The target is a DUF1830 domain-containing protein from the Oscillatoriales, shown here as what may be a single domain. Its site is built mostly from strands, with adjoining helices and loops. The binder is an antibody Fv, and residues are numbered sequentially along each chain. Every structure and binding outcome here is computed by a model, not measured.

Target: MSHLNLCYYANRTAQIQILRVKQGQKIYWERVVFPQERIFFAAHHFDHLEIYEKTEYGVTKFENISCKYLMVVDEALAEVVK

Starting binder: VH: QVQLVQSGAEVKKPGSSVKVSCKASGGSIKSLVISWVRQAPGQGLEWMGWIILSNGDTNYAQKFQGRVIITADESSNTAYMELNSLKSEDTAVYYCAKDKQGRILFDGKPVPIAIAIWGQGTMVTVSS VL: DIVLTQTPLSLPVSLGDQASISCRSSQSVLDSGGISFFHWYLQKPGQSPKLLIYKISNRASGVPDRFSGSGSGTDFTLKISRVEAEDLGVYFCSQLSPTARYTFGAGTKLELK

Predicted structure:
Amino acid sequence: MSHLNLCYYANRTAQIQILRVKQGQKIYWERVVFPQERIFFAAHHFDHLEIYEKTEYGVTKFENISCKYLMVVDEALAEVVK
Amino acid sequence: QVQLVQSGAEVKKPGSSVKVSCKASGGSIKSLVISWVRQAPGQGLEWMGWIILSNGDTNYAQKFQGRVIITADESSNTAYMELNSLKSEDTAVYYCAKDKQGRILFDGKPVPIAIAIWGQGTMVTVSS
Amino acid sequence: DIVLTQTPLSLPVSLGDQASISCRSSQSVLDSGGISFFHWYLQKPGQSPKLLIYKISNRASGVPDRFSGSGSGTDFTLKISRVEAEDLGVYFCSQLSPTARYTFGAGTKLELK
């Protein structure tokens, strides 16, 4: 049984971003995140955060990040895993 | 145990600025998140923003966006809060406070969870 | 911003009474994977606030077990099973929003009748 984990992302860019958490082709969660904003969200460690940016040329996929790298973890547990 | 020591009381005129310091010492200080919270006389608590000491990353309450600047000097483990264009209603005790430690991202950066340890407070009085 | 509404604003008690303080948030508090960012603070007269309960129901270090927190969604409660003189002061609820911003309730003054 997989569990949802607390994840955290910060939009460090000057662009509006659209964030999508997907499992396969299904979007479980979608949020607009303005420049310099951050967001807590829930995801499984195997989920991916897709990040799209709105530019003068349209909306393009900027990045795809495995949510295991966005998880908020206990520092002691993180050191053991390493 | 981490301790937070703040700079002394200040008396300011309307239209001026104030900069309050907050020095962290003792305990592990690597992953500090410092919030600034104010309390007008006889009033409740009002969160202003936080900073991550190690990299200077900040987040501000909407009410203070554009008026408050929170900075850090990692080498001295000191956070600063500067409030501009002071008005009489800015008269308050200003607290710095440390978030709970031990919650990090994969790359080791801390995230806020709960404000835990508070400094002694700094009275800032704004009067003409 | 998420607004926290505390009731009552003033709570007169006798020593030994049970006390109950409510806090309601304008939006659901984040509870993803069992993680909730709802907290309680006590400010005694002339002192800085101190963390009392974090993440709904976890007592901070040194907090007696007569203090308990509960709640979910938008409704949260702090209970004191037997009020002692050292418990007098102002209680604030607080939350951390999904955008990593804190807010506080207006406070509940626990005072002797």
């Amino acid at each position: 049984m997989s569990h949802l984990n607390l994840c955290y992302y910060a939009n460090r860019t000057a662009q509006i971003q659209i964030l999508r958490v997907k499992q396969g082709q299904k979007i479980y969660w979608e949020r607009v995140v303005f420049p310099q904003e951050r967001i807590f969200f829930a995801a499984h460690h195997f989920d991916h955060l897709e990040i799209y940016e709105k530019t003068e040329y349209g909306v393009t996929k900027f990045e795809n990040i495995s949510c295991k790298y966005l998880m908020v973890v206990d520092e002691a547990l993180a050191e053991v895993v390493k | 145990q981490v301790q937070l020591v703040q700079s002394g009381a200040e008396v300011k005129k309307p239209g001026s600025s104030v900069k309050v310091s907050c020095k962290a010492s003792g305990g592990s200080i690597k992953s500090l998140v410092i919030s600034w919270v104010r309390q007008a006389p006889g009033q409740g608590l009002e969160w202003m923003g936080w900073i991550i000491l190690s990299n200077g990353d900040t987040n501000y309450a909407q009410k203070f966006q554009g008026r408050v600047i929170i900075t850090a000097d990692e080498s001295s483990n000191t956070a600063y809060m500067e409030l501009n264009s002071l008005k009489s209603e800015d008269t308050a005790v200003y607290y710095c406070a440390k978030d709970k430690q031990g919650r990090i991202l994969f790359d080791g950066k801390p995230v806020p969870i709960a404000i835990a340890i508070w400094g002694q407070g700094t009275m800032v009085t704004v009067s003409s | 911003d998420i607004v926290l509404t505390q009731t009552p604003l003033s709570l007169p008690v006798s020593l030994g009474d049970q006390a109950s303080i409510s806090c309601r948030s304008s939006q659901s508090v984040l509870d993803s994977g069992g993680i909730s960012f709802f907290h309680w603070y006590l400010q005694k007269p002339g002192q800085s606030p101190k963390l009392l309960i974090y993440k709904i129901s976890n007592r901070a270090s040194g907090v007696p077990d007569r203090f308990s927190g509960s709640g979910s969604g938008t409704d949260f409660t702090l209970k004191i099973s037997r009020v002692e003189a050292e418990d007098l002061g102002v209680y604030f609820c607080s939350q951390l929003s999904p955008t990593a911003r804190y807010t506080f309730g207006a406070g509940t003054k626990l005072e002797l009748k």

In the starting complex, heavy-chain CDR-H2 meets the target's Arg12 and Arg38, CDR-H3 runs along its Val72 to Glu75 stretch, and the light-chain loops gather around its Leu6 and Phe40. Each step edits the best design so far, called the reference, and is compared with it.

What's the verdict on light-chain G33Y? Favourable: predicted binding improves. In CDR-L1, Gly33 only grazes the target's Leu4, whereas tyrosine packs against Leu4 and Ala42, plausibly covering nonpolar surface that glycine leaves bare. The pose also shifts, and the backbone hydrogen bond to the target's Val73 passes from heavy-chain Ile104 to Arg103. This design becomes the reference.

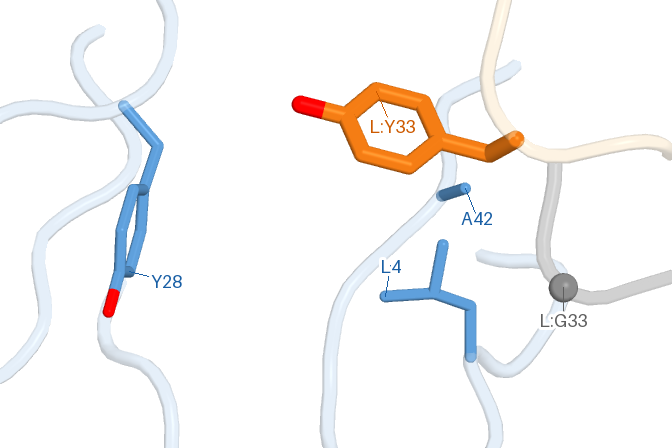
Light-chain G33Y near the target's Leu4, Tyr28 and Ala42, with the old binder laid onto the new pose, the old side chain gray, the new one orange and target residues blue. The close-ups each come from a single predicted structure, whose polar contacts are dashed; the description keeps to bonds found in a majority of the models.

Does heavy-chain I104F help or hurt? It hurts badly, in the prediction. Ile104, in CDR-H3, rests against the target's Leu70, but with phenylalanine the model cannot place the binder with confidence. A rigid ring may be hard to fit here, though there are no reliable new contacts to confirm that. Ile104 stays.

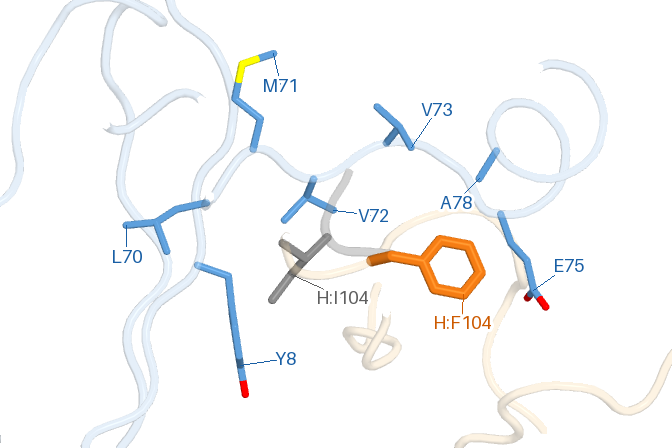
Heavy-chain I104F laid onto the earlier design's pose, with target residues including Tyr8, Leu70 and Val72.

If you tried heavy-chain R103Y, what would you anticipate? A decline in predicted binding. Arg103 makes the backbone hydrogen bond to the target's Val73 and lies against Glu75 and Ala78, while tyrosine packs on Val72 instead. The pose moves, and CDR-H2 loses its contacts with the target's Arg38, including the salt bridge from heavy-chain Asp57. A flexible, positive side chain probably suits this acidic stretch better, and arginine is kept.

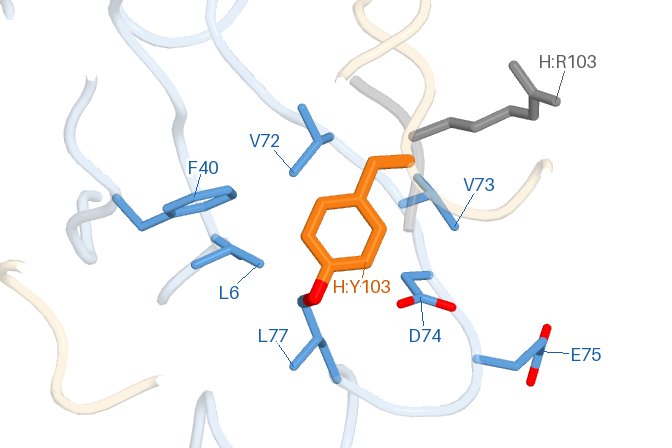
Heavy-chain R103Y, with target residues including Val72, Val73, Asp74 and Glu75.

What's the verdict on heavy-chain G102L? Strongly unfavourable, with much weaker predicted binding. Gly102 only brushes the target's Val72 to Glu75 stretch, and the leucine variant has no dependable pose. The contacts do not explain why, and one substitution says little about what else fits. The reference stands.

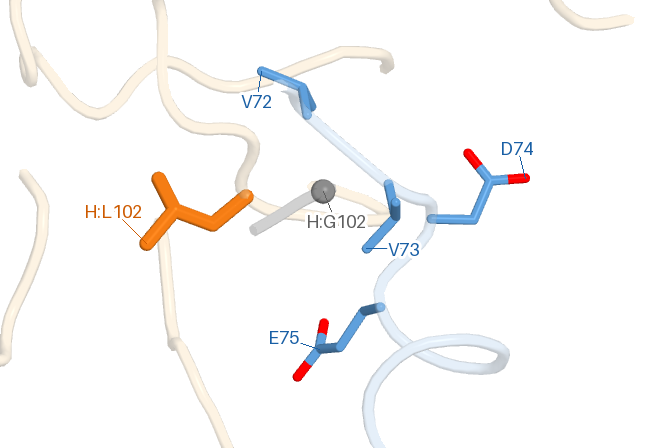
Heavy-chain G102L laid onto the earlier design's pose, beside the target's Val72 to Glu75.

Does heavy-chain L105F help or hurt? Neither, by the model's estimate. Both residues form a backbone hydrogen bond with the target's Met71 and pack against Val73, and the ring trades side-chain contact with Met71 for Val81. Either hydrophobic group seems to serve, so leucine remains.

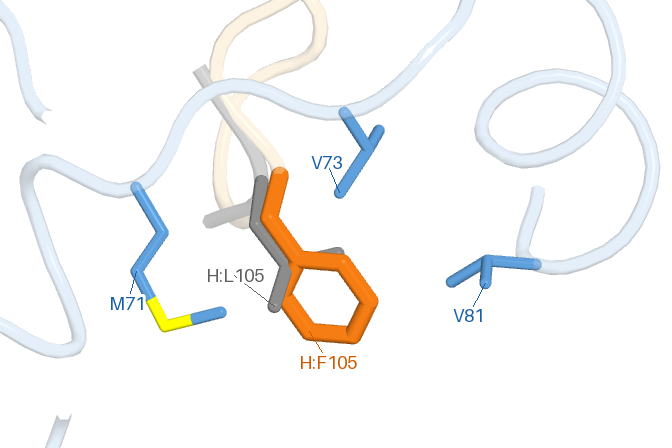
Heavy-chain L105F beside the target's Met71, Val73 and Val81.

What would you expect from heavy-chain Q101N/light-chain I35Y? A large decline in predicted binding. Gln101, in CDR-H3, hydrogen-bonds to the target's Glu75 and packs against it, while asparagine, one carbon shorter, makes no lasting contact. In CDR-L1, tyrosine meets the target's Leu6 as isoleucine does. Lost reach toward Glu75 is a plausible cause, but the tyrosine could share the blame. Neither edit is kept.

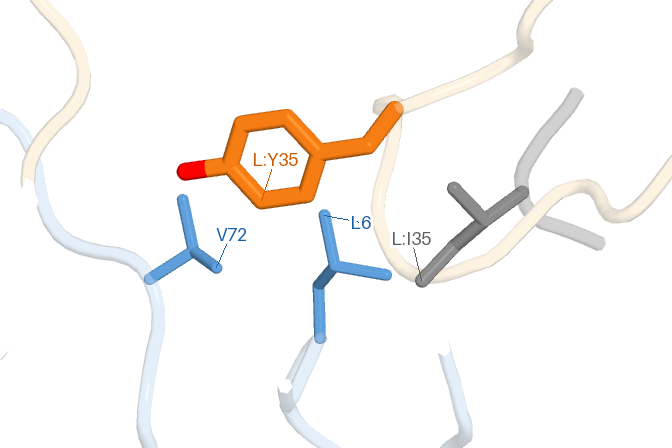
Light-chain I35Y near the target's Leu6 and Val72, with the old binder laid onto the new pose.

What's the verdict on heavy-chain G102F/light-chain G34T? Favourable: the model expects better binding. Phe102 lies against the target's Val72, Val73 and Asp74, which glycine hardly reaches. In CDR-L1, Thr34 packs against the target's Trp29 and Ile39, where glycine has no stable contact. Both add side-chain packing and may stiffen their loops, so neither can take the credit alone. Both enter the reference.

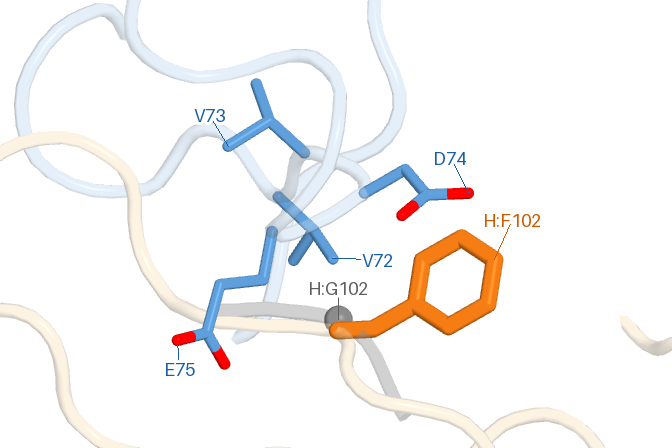
Heavy-chain G102F beside the target's Val72 to Glu75.

Does heavy-chain I113L help or hurt? Neither: predicted binding is about the same. Ile113, in CDR-H3, packs against the target's Phe40, whereas leucine merely skims Asp74. Heavy-chain Phe102 meanwhile picks up the target's Leu6 and Phe40, which may make up the loss. Isoleucine stays.

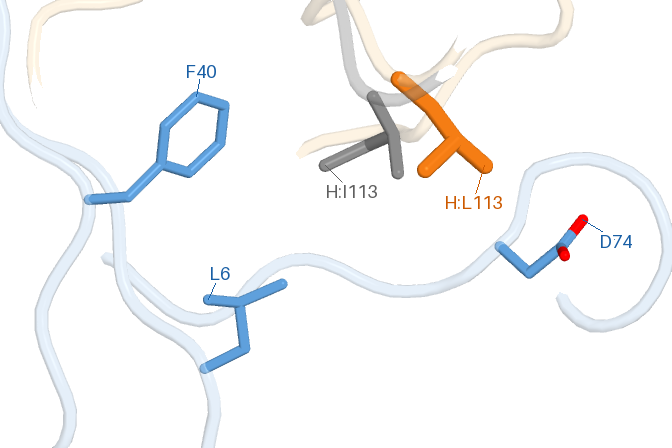
Heavy-chain I113L with the target's Leu6, Phe40 and Asp74.

If you tried heavy-chain I104M, what would you anticipate? Essentially no predicted change. Ile104 now sits against the target's Tyr8, and methionine keeps that contact while also reaching Leu70. Set beside the phenylalanine result, this suggests that the position accepts aliphatic or flexible side chains more readily than a ring. The reference is unchanged.

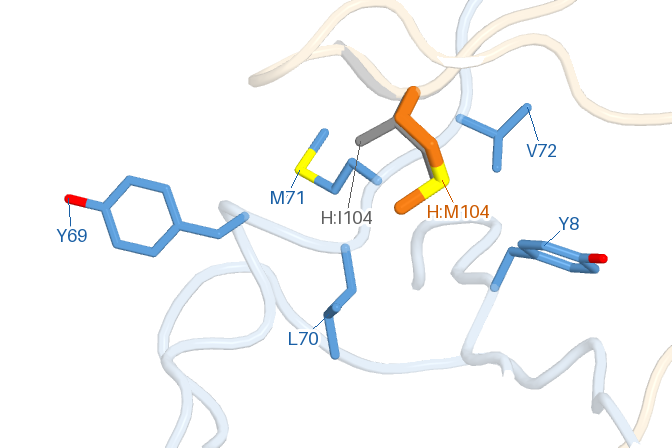
Heavy-chain I104M, with target residues including Tyr8 and Leu70.

What's the verdict on heavy-chain F102L/light-chain T99S? Neutral, with predicted binding much as before. Leu102 keeps the packing against the target's Val72 and Val73 but gives up Asp74. In CDR-L3, serine, like threonine, only grazes the target's Glu37 and Arg38. Notice that leucine at 102 fared very poorly earlier, when light-chain position 34 was glycine. Its effect seems to depend on the rest of the binder, so size alone cannot explain that result. Neither edit is adopted.

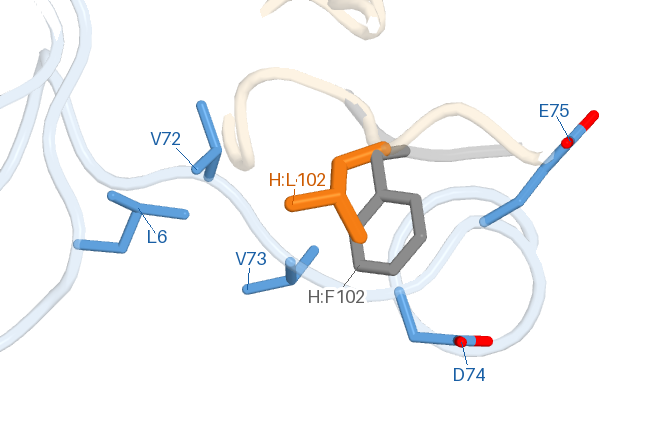
Heavy-chain F102L with the target's Leu6 and Val72 to Glu75.

Does heavy-chain N59Q/light-chain F37I help or hurt? Neither, according to the model. In CDR-H2, glutamine adds a hydrogen bond to the target's Arg38, which asparagine only packs against. In CDR-L1, isoleucine gives up the ring's packing against the target's Leu6 and Phe40. A gain may offset a loss, or both may be minor. The reference holds.

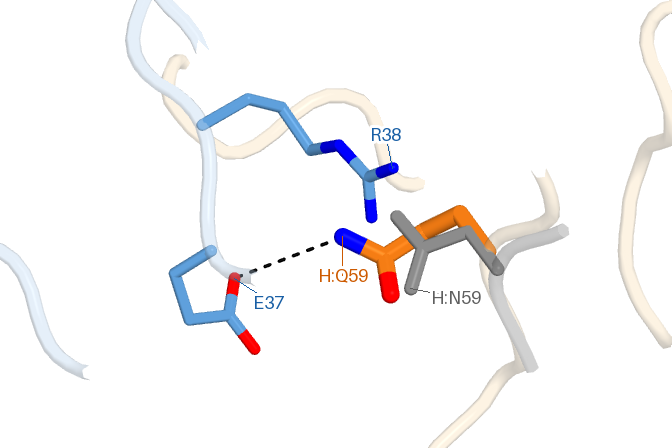
Heavy-chain N59Q beside the target's Glu37 and Arg38.

What would you expect from light-chain L96V/P98M? A decline in computed binding. In CDR-L3, Leu96 packs against the target's Phe40, and the shorter valine loses touch. Met98 preserves proline's backbone hydrogen bond to Phe40 and adds contact with the target's Arg31. Lost packing or a loop loosened by removing proline could each be responsible. Both edits are dropped.

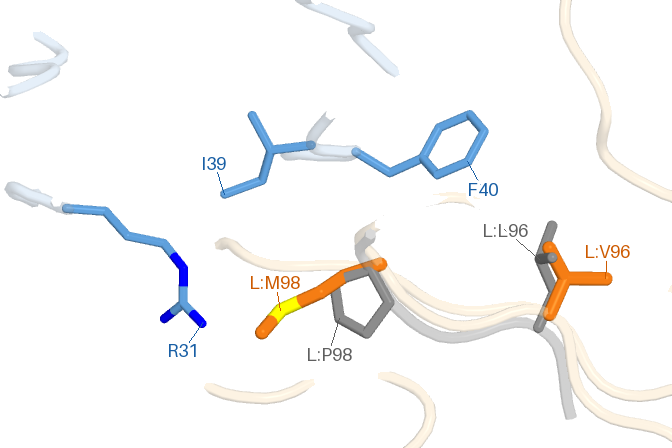
Light-chain L96V/P98M with the target's Arg31, Ile39 and Phe40.

What's the verdict on heavy-chain I29V/light-chain T34G? Very unfavourable: predicted binding is far weaker, and no trustworthy pose emerges. Ile29, in CDR-H1, has no steady contact with the target, whereas Thr34 packs against its Trp29 and Ile39. Removing threonine is the more obvious suspect, but earlier designs dock with glycine there, and valine could disturb the heavy chain from within. Neither edit goes forward.

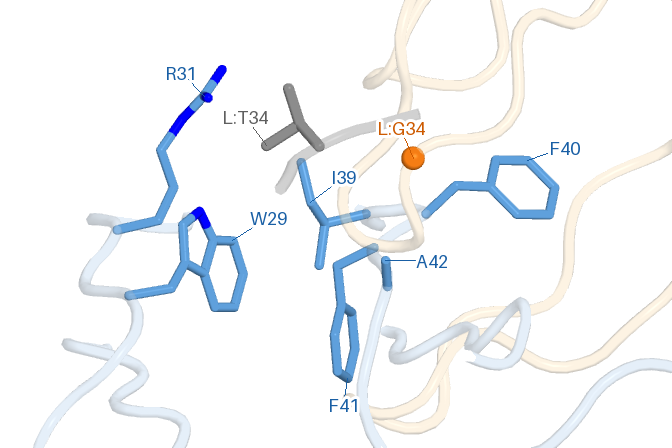
Light-chain T34G laid onto the earlier design's pose, with target residues including Trp29 and Ile39.

Does heavy-chain F106A/light-chain S32G help or hurt? Neither, as modelled. In CDR-H3, Phe106 packs against the target's Lys68 and Tyr69, and alanine retains only Tyr69. In CDR-L1, glycine loses serine's backbone hydrogen bond to the target's Trp29. These contacts appear dispensable, or new CDR-H3 packing against the target's Leu6 and Val72 compensates. The reference stays as it is.

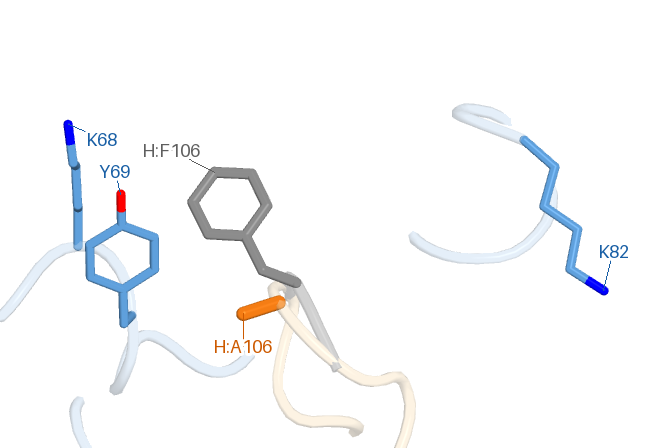
Heavy-chain F106A with the target's Lys68, Tyr69 and Lys82.

If you tried heavy-chain N59F, what would you anticipate? An improvement in predicted binding. Both residues pack against the target's Arg38, but an aromatic face offers arginine a broader surface and possibly a cation–π interaction. Elsewhere, light-chain Asp31 gains a salt bridge to the target's Arg31 and a hydrogen bond to Trp29, so the benefit may not be purely local. This design becomes the reference.

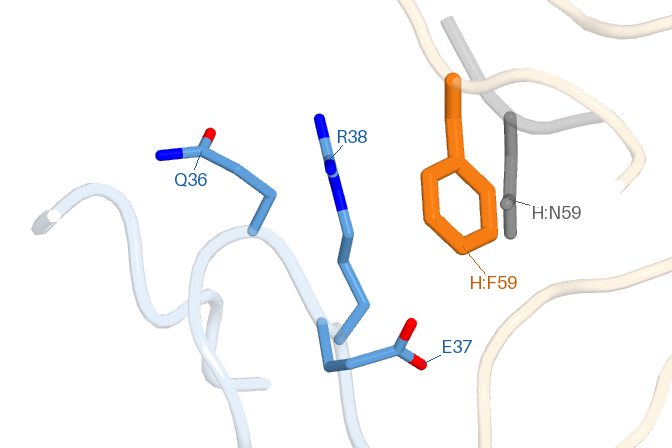
Heavy-chain N59F beside the target's Gln36, Glu37 and Arg38.

The best design overall carries heavy-chain N59F/G102F and light-chain G33Y/G34T. It is predicted to bind far better than the start, with a confidently modelled interface.

Final binder: VH: QVQLVQSGAEVKKPGSSVKVSCKASGGSIKSLVISWVRQAPGQGLEWMGWIILSNGDTFYAQKFQGRVIITADESSNTAYMELNSLKSEDTAVYYCAKDKQFRILFDGKPVPIAIAIWGQGTMVTVSS VL: DIVLTQTPLSLPVSLGDQASISCRSSQSVLDSYTISFFHWYLQKPGQSPKLLIYKISNRASGVPDRFSGSGSGTDFTLKISRVEAEDLGVYFCSQLSPTARYTFGAGTKLELK

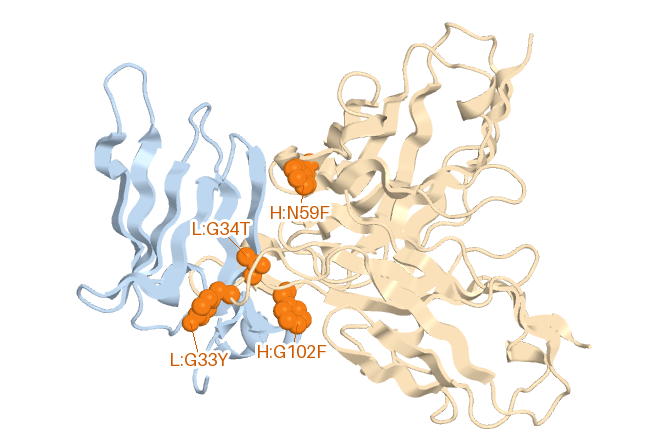
The whole final complex, with the target pale blue, the binder pale orange and side chains that differ from the start as orange spheres.

So what does this target want? The predictions favour side chains that cover its nonpolar strand surface. In the light chain, that means Tyr33 and Thr34 near the target's Trp29, Ile39 and Ala42, with Ile35 and Leu96 against Phe40. In the heavy chain, it means a hydrophobic residue at 102 against the target's Val72 and Val73, supported only in designs that also carry light-chain Thr34, and leucine or phenylalanine at 105.

At the charged edges, the predictions favour heavy-chain Gln101 and Arg103, long enough to reach the target's Glu75, and heavy-chain Phe59 against Arg38, alongside the salt bridges from Asp57. Backbone hydrogen bonds to the target's Phe40, Ala42, Met71 and Val73 complete the modelled interface.

They disfavour tyrosine at heavy-chain 103, phenylalanine at heavy-chain 104, and leucine at heavy-chain 102 without the later edits. They also caution against shortening heavy-chain Gln101, light-chain Thr34 or light-chain Leu96, although each of those edits comes paired with another.